Researcher: The target is sporulation protein YqfC from Candidatus Faecivivens, possibly just one domain of it: MAKKSNGFWDELKISMTAPFQVWENGVIYTERCSAVLDIGEGYLRFKLGKIPCTIWGSGLEILSYQDNRLLARGEVERIDFG

The starting design is an 86-residue minibinder: SGFLEEYKKMDLADRISVMRKKIAEAADVVEKIDEKGDELSEAIKEKIEAFKEVGEAILKANSFDEKMELYEEIFMIYLEILEELQ

Structure prediction before any mutation:
Amino acid sequence: MAKKSNGFWDELKISMTAPFQVWENGVIYTERCSAVLDIGEGYLRFKLGKIPCTIWGSGLEILSYQDNRLLARGEVERIDFG
Amino acid sequence: SGFLEEYKKMDLADRISVMRKKIAEAADVVEKIDEKGDELSEAIKEKIEAFKEVGEAILKANSFDEKMELYEEIFMIYLEILEELQ
């Protein structure tokens, strides 16, 4: 009989502490956005810590950006790191 | 209570940030309480099961609105567990 609760507690804590999230309906959230580099038709570029990230899609908009926290939304098609 | 009133005044990004930290801390605490097993009262055992059920729902939820609602629910259950231990 497998030990109960090992996976659940770890999964919940990891879910709450992950540095970058993409949720259904295109909500994007991170607490490690050190800069917004560029936003244009079909893309949003920002830095996740020191790593450049590009979100490709449509209808992308920044809802909030302060204190390294970026909240954005849109139809996300692809995310490139680096 | 003071936290929930301050929480409702926060902008959305702050609410996400603060609540996720609170839930991670709550999960640590409730896990340790749950380890006491049969030493716990039936009332506390029931609330821990509710905490786990909402936690599972958080893991399965895909919509932003659903997750935010579940975050508030699981935190309220955590507060109830703490109150019951007093």

How does it sit?

Modeller: The structures and outcomes here are all model predictions, so experiments might show something different. The binder's second and third helices cradle a target helix bearing Phe8, Trp9, Leu12, Lys13 and Met16. Binder Ile16 and Phe64 reach the target's strands, around Trp23, Val27, Tyr29 and Leu71. Salt bridges join binder Asp14 to target Arg69, and binder Asp28 and Glu31 to target Lys13.

Researcher: What comes of the binder substitutions Asp11 to Glu and Asp34 to Pro?

Modeller: Predicted affinity is about the same, so the starting design remains the working design. Asp11 only grazes target Ser64 and Gln66, and Asp34 target Trp9. Neither replacement makes a lasting contact, but there is little to lose.

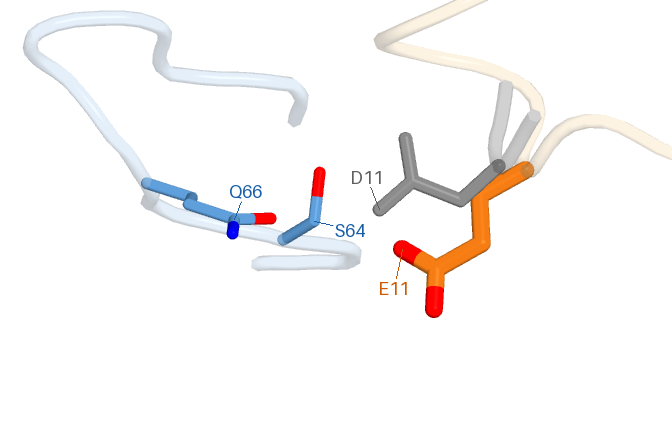
Asp11 to Glu near target Ser64 and Gln66, with the old side chain gray, the new one orange and target residues blue. Throughout, dashed lines are the polar contacts of just the one model drawn; only those that persist from model to model count as bonds in the text.

Researcher: And Gly2 to Lys with Lys32 to Glu?

Modeller: The design ranks about level, and neither is kept. These positions have no stable contact with the target before or after.

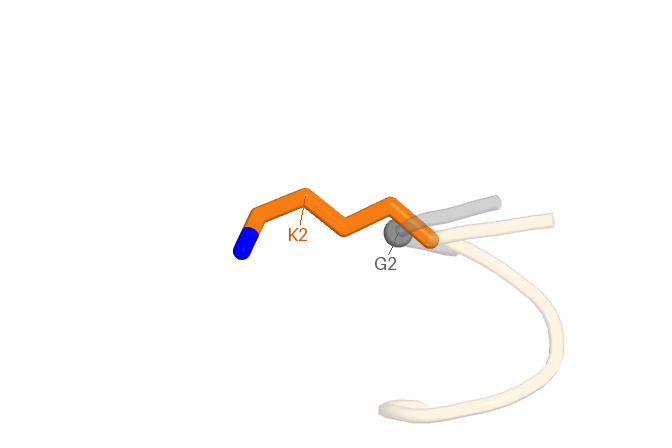
Gly2 to Lys, with the old binder overlaid on the new pose and no target residue near enough to draw.

Researcher: What about Ser17 to Ile with Glu31 to Asp?

Modeller: That pair is predicted to impair binding and is dropped. Binder Ser17 hydrogen-bonds to target Glu31, which isoleucine's side chain cannot do. The binder's own Glu31 meets target Trp9 and Lys13, and aspartate has less reach. Either could matter, but the new pose is too uncertain to say.

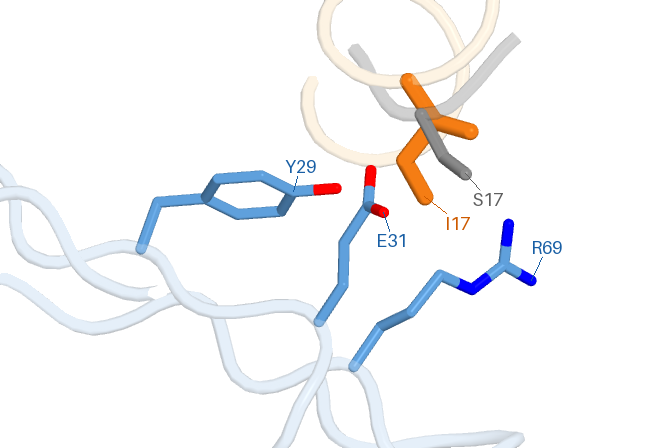
Ser17 to Ile, with target Tyr29, Glu31 and Arg69.

Researcher: Ala27 to Asn, together with Asp34 to Gly?

Modeller: Predicted binding hardly moves, and the working design stays. Asn27 adds a hydrogen bond to the backbone of target Trp9, while Gly34 makes no steady contact. Binder Glu31 loses its salt bridge to target Lys13, and binder Asn62 its backbone bond to target Glu24, so gains and losses may cancel.

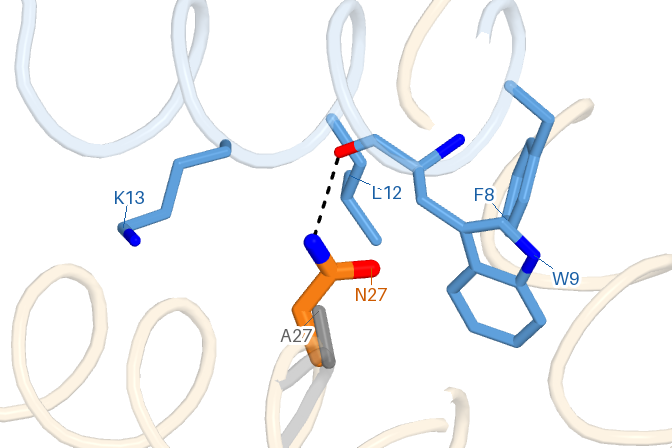
Ala27 to Asn, with target Phe8, Trp9, Leu12 and Lys13.

Researcher: How do Lys67 to Ser and Tyr71 to Gln fare?

Modeller: The result is a better predicted binder and becomes the working design. Ser67 only brushes target Trp23, where lysine rested, and Gln71 keeps tyrosine's contact with target Met16. Binder Ile23 gains target Leu12, while binder Ile16 loses target Trp23 and binder Arg20 loses its bond to the backbone of target Ser15. These contacts don't explain the gain, and neither substitution can be credited alone.

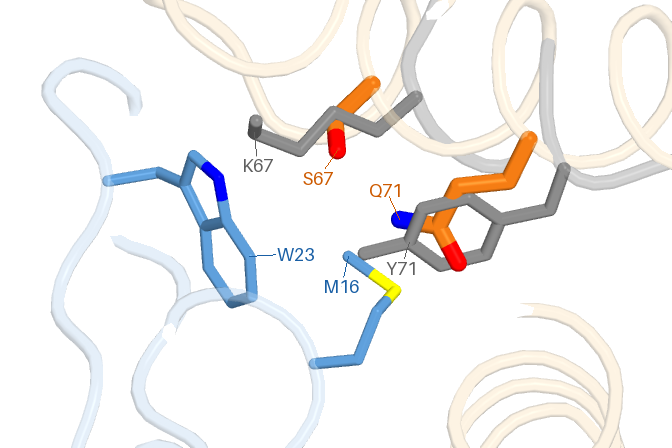
Tyr71 to Gln and Lys67 to Ser, with target Met16 and Trp23.

Researcher: What does Phe64 to Ile do?

Modeller: It makes no real difference in silico and isn't adopted. Isoleucine covers target Trp23 and Val27 as phenylalanine does, suggesting that this hydrophobic patch doesn't require an aromatic partner.

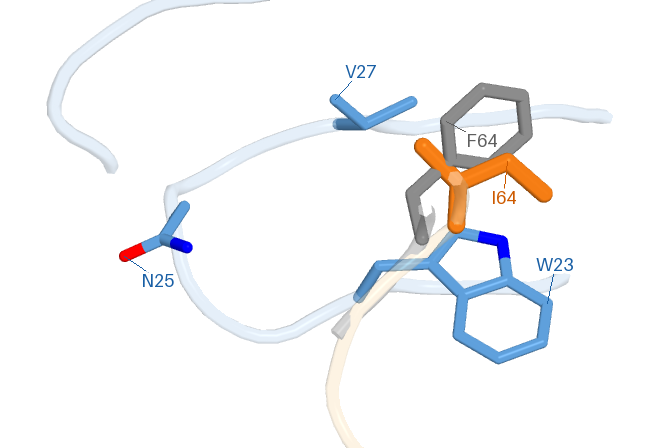
Phe64 to Ile, with target Trp23, Asn25 and Val27.

Researcher: And Phe64 to Ile combined with Asp28 to Ser?

Modeller: The ranking is again unchanged, as is the working design. Ile64 keeps the same partners, while Ser28 gives up the salt bridge to target Lys13. That bridge looks dispensable, perhaps because binder Glu31 also pairs with the lysine.

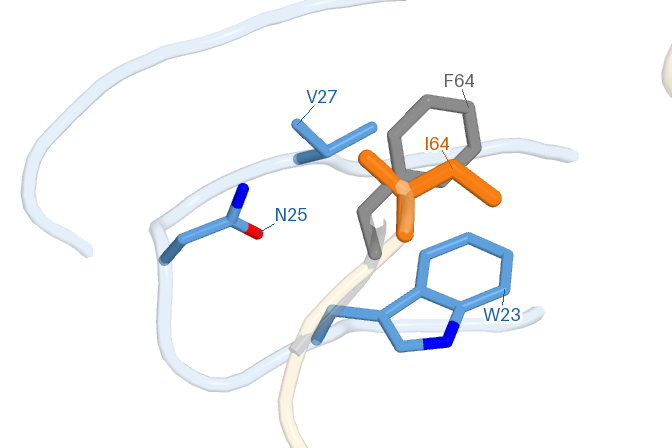
Phe64 to Ile in the double substitution, with target Trp23, Asn25 and Val27.

Researcher: What happens with Ile16 to His and Val30 to Asn?

Modeller: Predicted affinity is far lower, and both are discarded. Binder Ile16 lies against target Tyr29 and Leu71, and binder Val30 against target Trp9. Putting polar groups on these greasy surfaces is a plausible cause, though no reliable pose emerges and the two effects can't be separated.

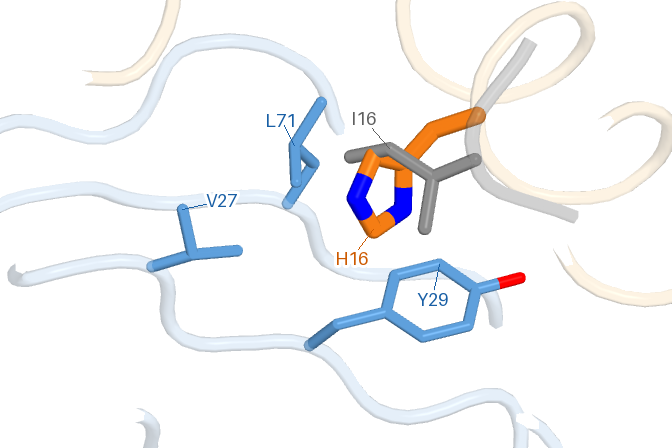
Ile16 to His, with target Val27, Tyr29 and Leu71.

Researcher: How about Phe64 to Trp?

Modeller: It underperforms in silico, so phenylalanine stays. Trp64 still meets target Trp23 and Val27 and adds a backbone hydrogen bond to target Asn25, while binder Ile58 gains target Leu12. The contacts don't account for the decline, though the larger ring may fit less comfortably.

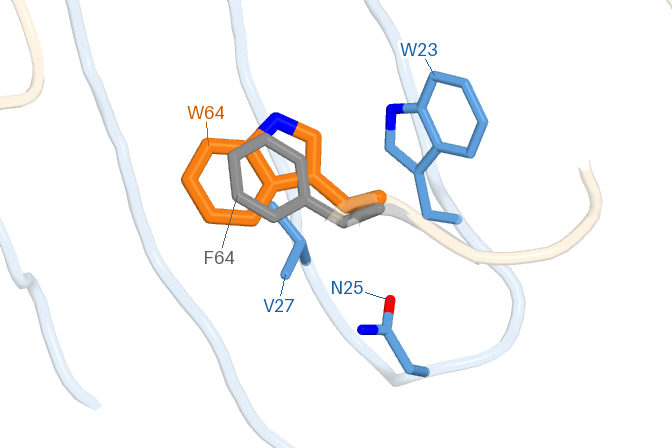
Phe64 to Trp, with target Trp23, Asn25 and Val27.

Researcher: Asp14 to Asn with Phe64 to Leu?

Modeller: This ranks alongside the working design without replacing it. Asn14 turns the salt bridge with target Arg69 into a hydrogen bond, and Leu64 holds target Trp23 and Val27. A neutral polar partner apparently suffices for the arginine.

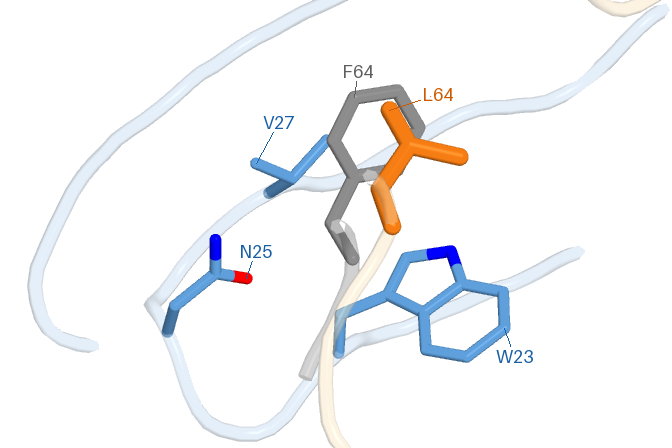
Phe64 to Leu, with target Trp23, Asn25 and Val27.

Researcher: What follows from Ala13 to Ile and Glu56 to Arg?

Modeller: Together they are predicted to improve binding greatly, and both enter the working design. Alanine scarcely reaches the target's strands, whereas Ile13 nestles among target Tyr29, Ser64, Gln66, Arg69 and Leu71, with a backbone hydrogen bond to Arg69. Binder Ser17 switches its hydrogen bond from target Glu31 to that arginine. Arg56 lies against target Phe8, as glutamate did. Filling the space at position 13 seems the likelier cause, but no step isolates it.

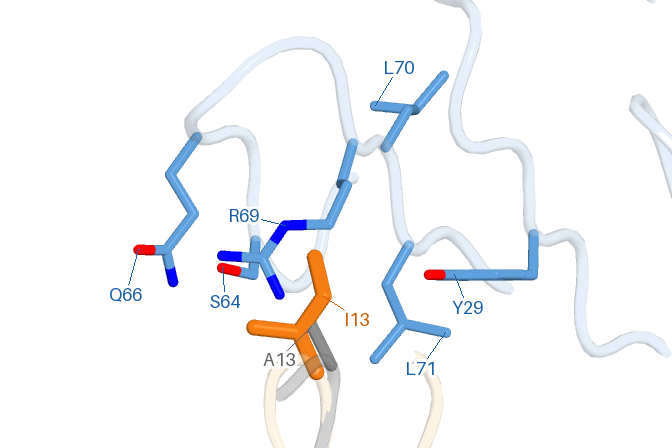
Ala13 to Ile, with target Tyr29, Ser64, Gln66, Arg69, Leu70 and Leu71.

Researcher: And Ile16 to Val with Glu35 to Asp?

Modeller: Predicted affinity holds level, and neither is carried forward. The shorter Val16 keeps target Tyr29 but loses target Leu71, and position 35 stays clear of the target. Binder Arg20 regains its bond to target Ser15, and binder Ser63 settles against target Asn25, possibly offsetting the loss.

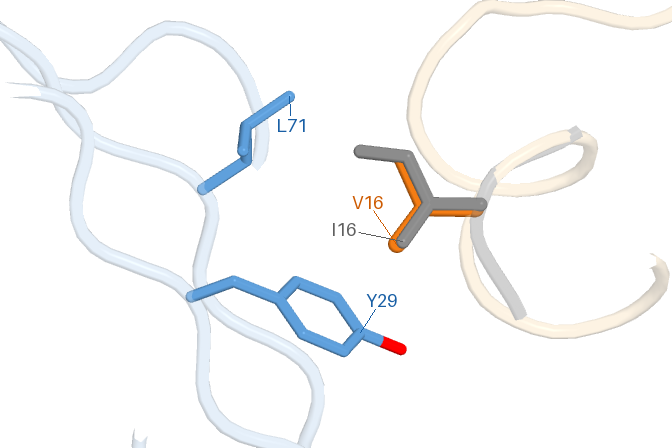
Ile16 to Val, with target Tyr29 and Leu71.

Researcher: What does Ser63 to Asn bring?

Modeller: It ranks better and joins the working design. In this binder loop, serine only skims target Trp23 and Asn25. Asparagine rests against Asn25, and nearby binder Asp65 gains a hydrogen bond to it. A closer polar fit between the two loops probably explains the gain.

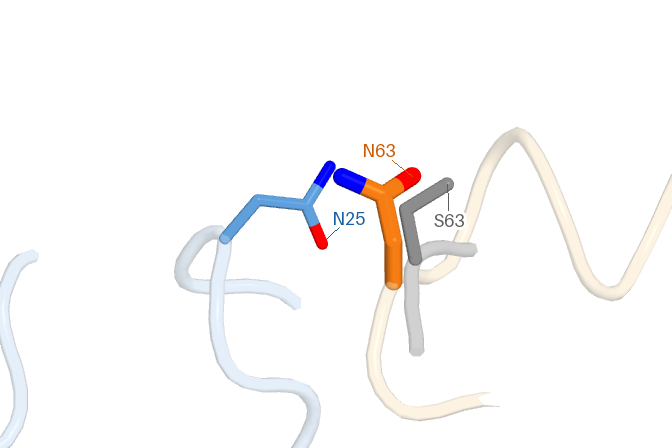
Ser63 to Asn, with target Asn25.

Researcher: Glu31 to Gln and Lys52 to Met?

Modeller: There is no appreciable predicted change, so they are left out. Binder Gln31 stays on target Trp9 and hydrogen-bonds to target Lys13 in place of the salt bridge. Met52 keeps target Phe8 and Trp9 and adds target Ser5. Both preserve a long side chain beside the rings, which may matter more than charge.

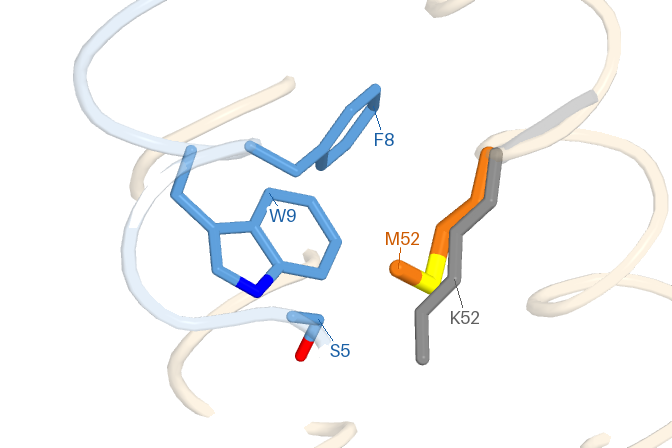
Lys52 to Met, with target Ser5, Phe8 and Trp9.

Researcher: How does Gly55 to Met do?

Modeller: It gives a poorer predicted binder, and glycine is retained. Gly55, in the third helix, is only just within reach of target Phe8 and Leu12, while methionine presses against both and target Trp9. Despite the added contact, it may take up room the target helix needs.

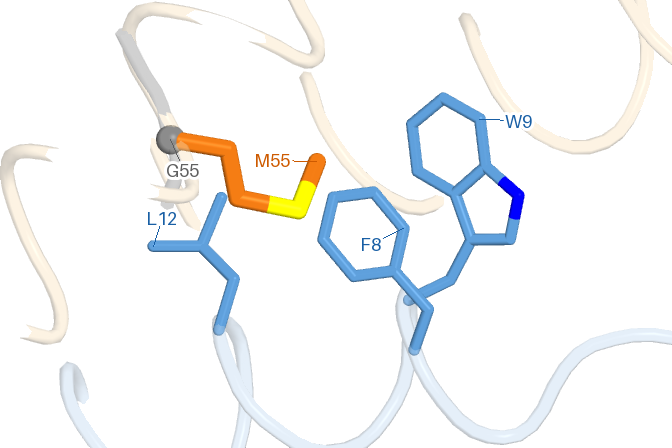
Gly55 to Met, with target Phe8, Trp9 and Leu12.

Researcher: What about Asp28 to Gly with Phe64 to Tyr?

Modeller: The pair ranks far worse and is set aside. Gly28 loses the salt bridge and nearly all contact with target Lys13. Tyr64 keeps phenylalanine's contacts, and binder Asn63 gains a hydrogen bond to target Asn25. Since Ser28 was tolerated, the lost bridge alone is an unconvincing explanation. Glycine may loosen the helix, or tyrosine's hydroxyl may suit the hydrophobic patch poorly.

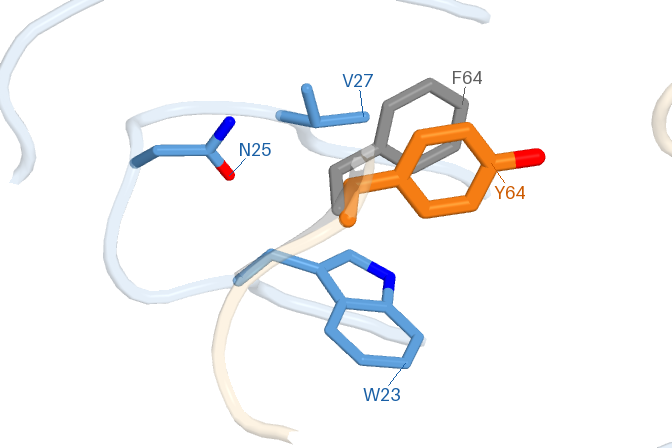
Phe64 to Tyr, with target Trp23, Asn25 and Val27.

Researcher: And Glu31 to Phe with Gly55 to Met?

Modeller: This underperforms by a wide margin in silico, so the working design stands. Phe31 touches target Trp9 but cannot pair with target Lys13, and Met55 abuts target Phe8 and Leu12. Binder Arg20 also comes away from target Met16 and Thr17, and binder Ile23 from target Leu12. Met55 was unfavorable alone, and losing a polar partner for the lysine may compound that.

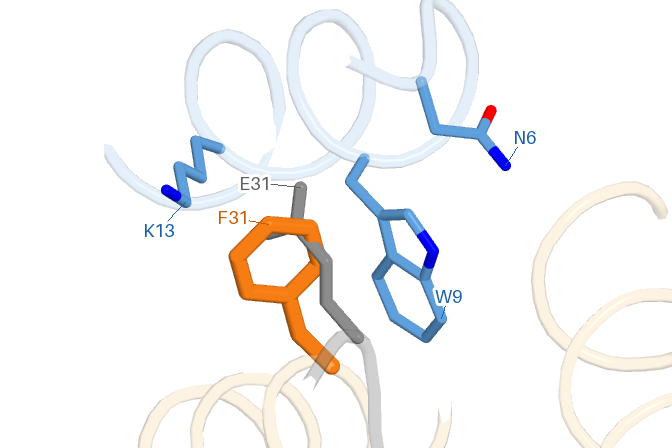
Glu31 to Phe, with target Asn6, Trp9 and Lys13.

Researcher: Which design comes out best overall?

Modeller: The one carrying Ala13 to Ile, Glu56 to Arg, Ser63 to Asn, Lys67 to Ser and Tyr71 to Gln. It ranks far better than the start, with a confidently predicted interface: SGFLEEYKKMDLIDRISVMRKKIAEAADVVEKIDEKGDELSEAIKEKIEAFKEVGRAILKANNFDESMELQEEIFMIYLEILEELQ

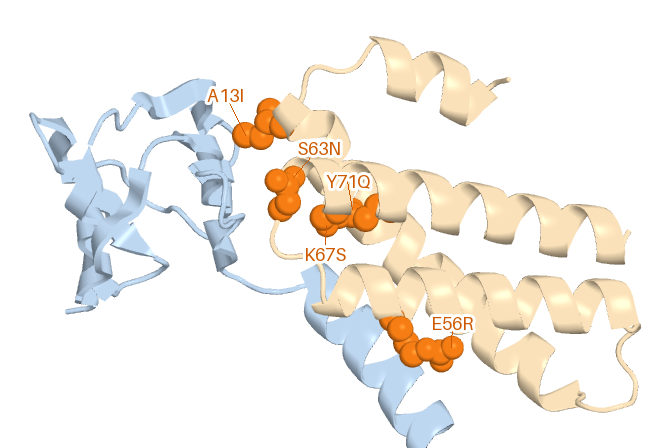
The final complex, with the target pale blue, the binder pale orange and side chains that differ from the start as orange spheres.

Researcher: So what does this target want from a binder?

Modeller: The predictions favor hydrophobic cover for its strands: isoleucine at binder position 13 by target Arg69 and Leu71, isoleucine or valine at 16 by target Tyr29, and phenylalanine, isoleucine or leucine at 64 by target Trp23 and Val27. They favor cradling the target helix with binder Ile23, Val30, Phe51 and Leu59, while leaving room at Gly55.

Polar partners complete the modelled interface: binder Asn63 and Asp65 for target Asn25, aspartate or asparagine at 14 for target Arg69, glutamate or glutamine at 31 for target Lys13, and binder Arg20 for target Gln21, Glu31 and nearby backbone.

The predictions disfavor methionine at 55 and tryptophan at 64. They also caution against Ile17 with Asp31, His16 with Asn30, Gly28 with Tyr64, and Phe31 with Met55, though that evidence applies to the pairs.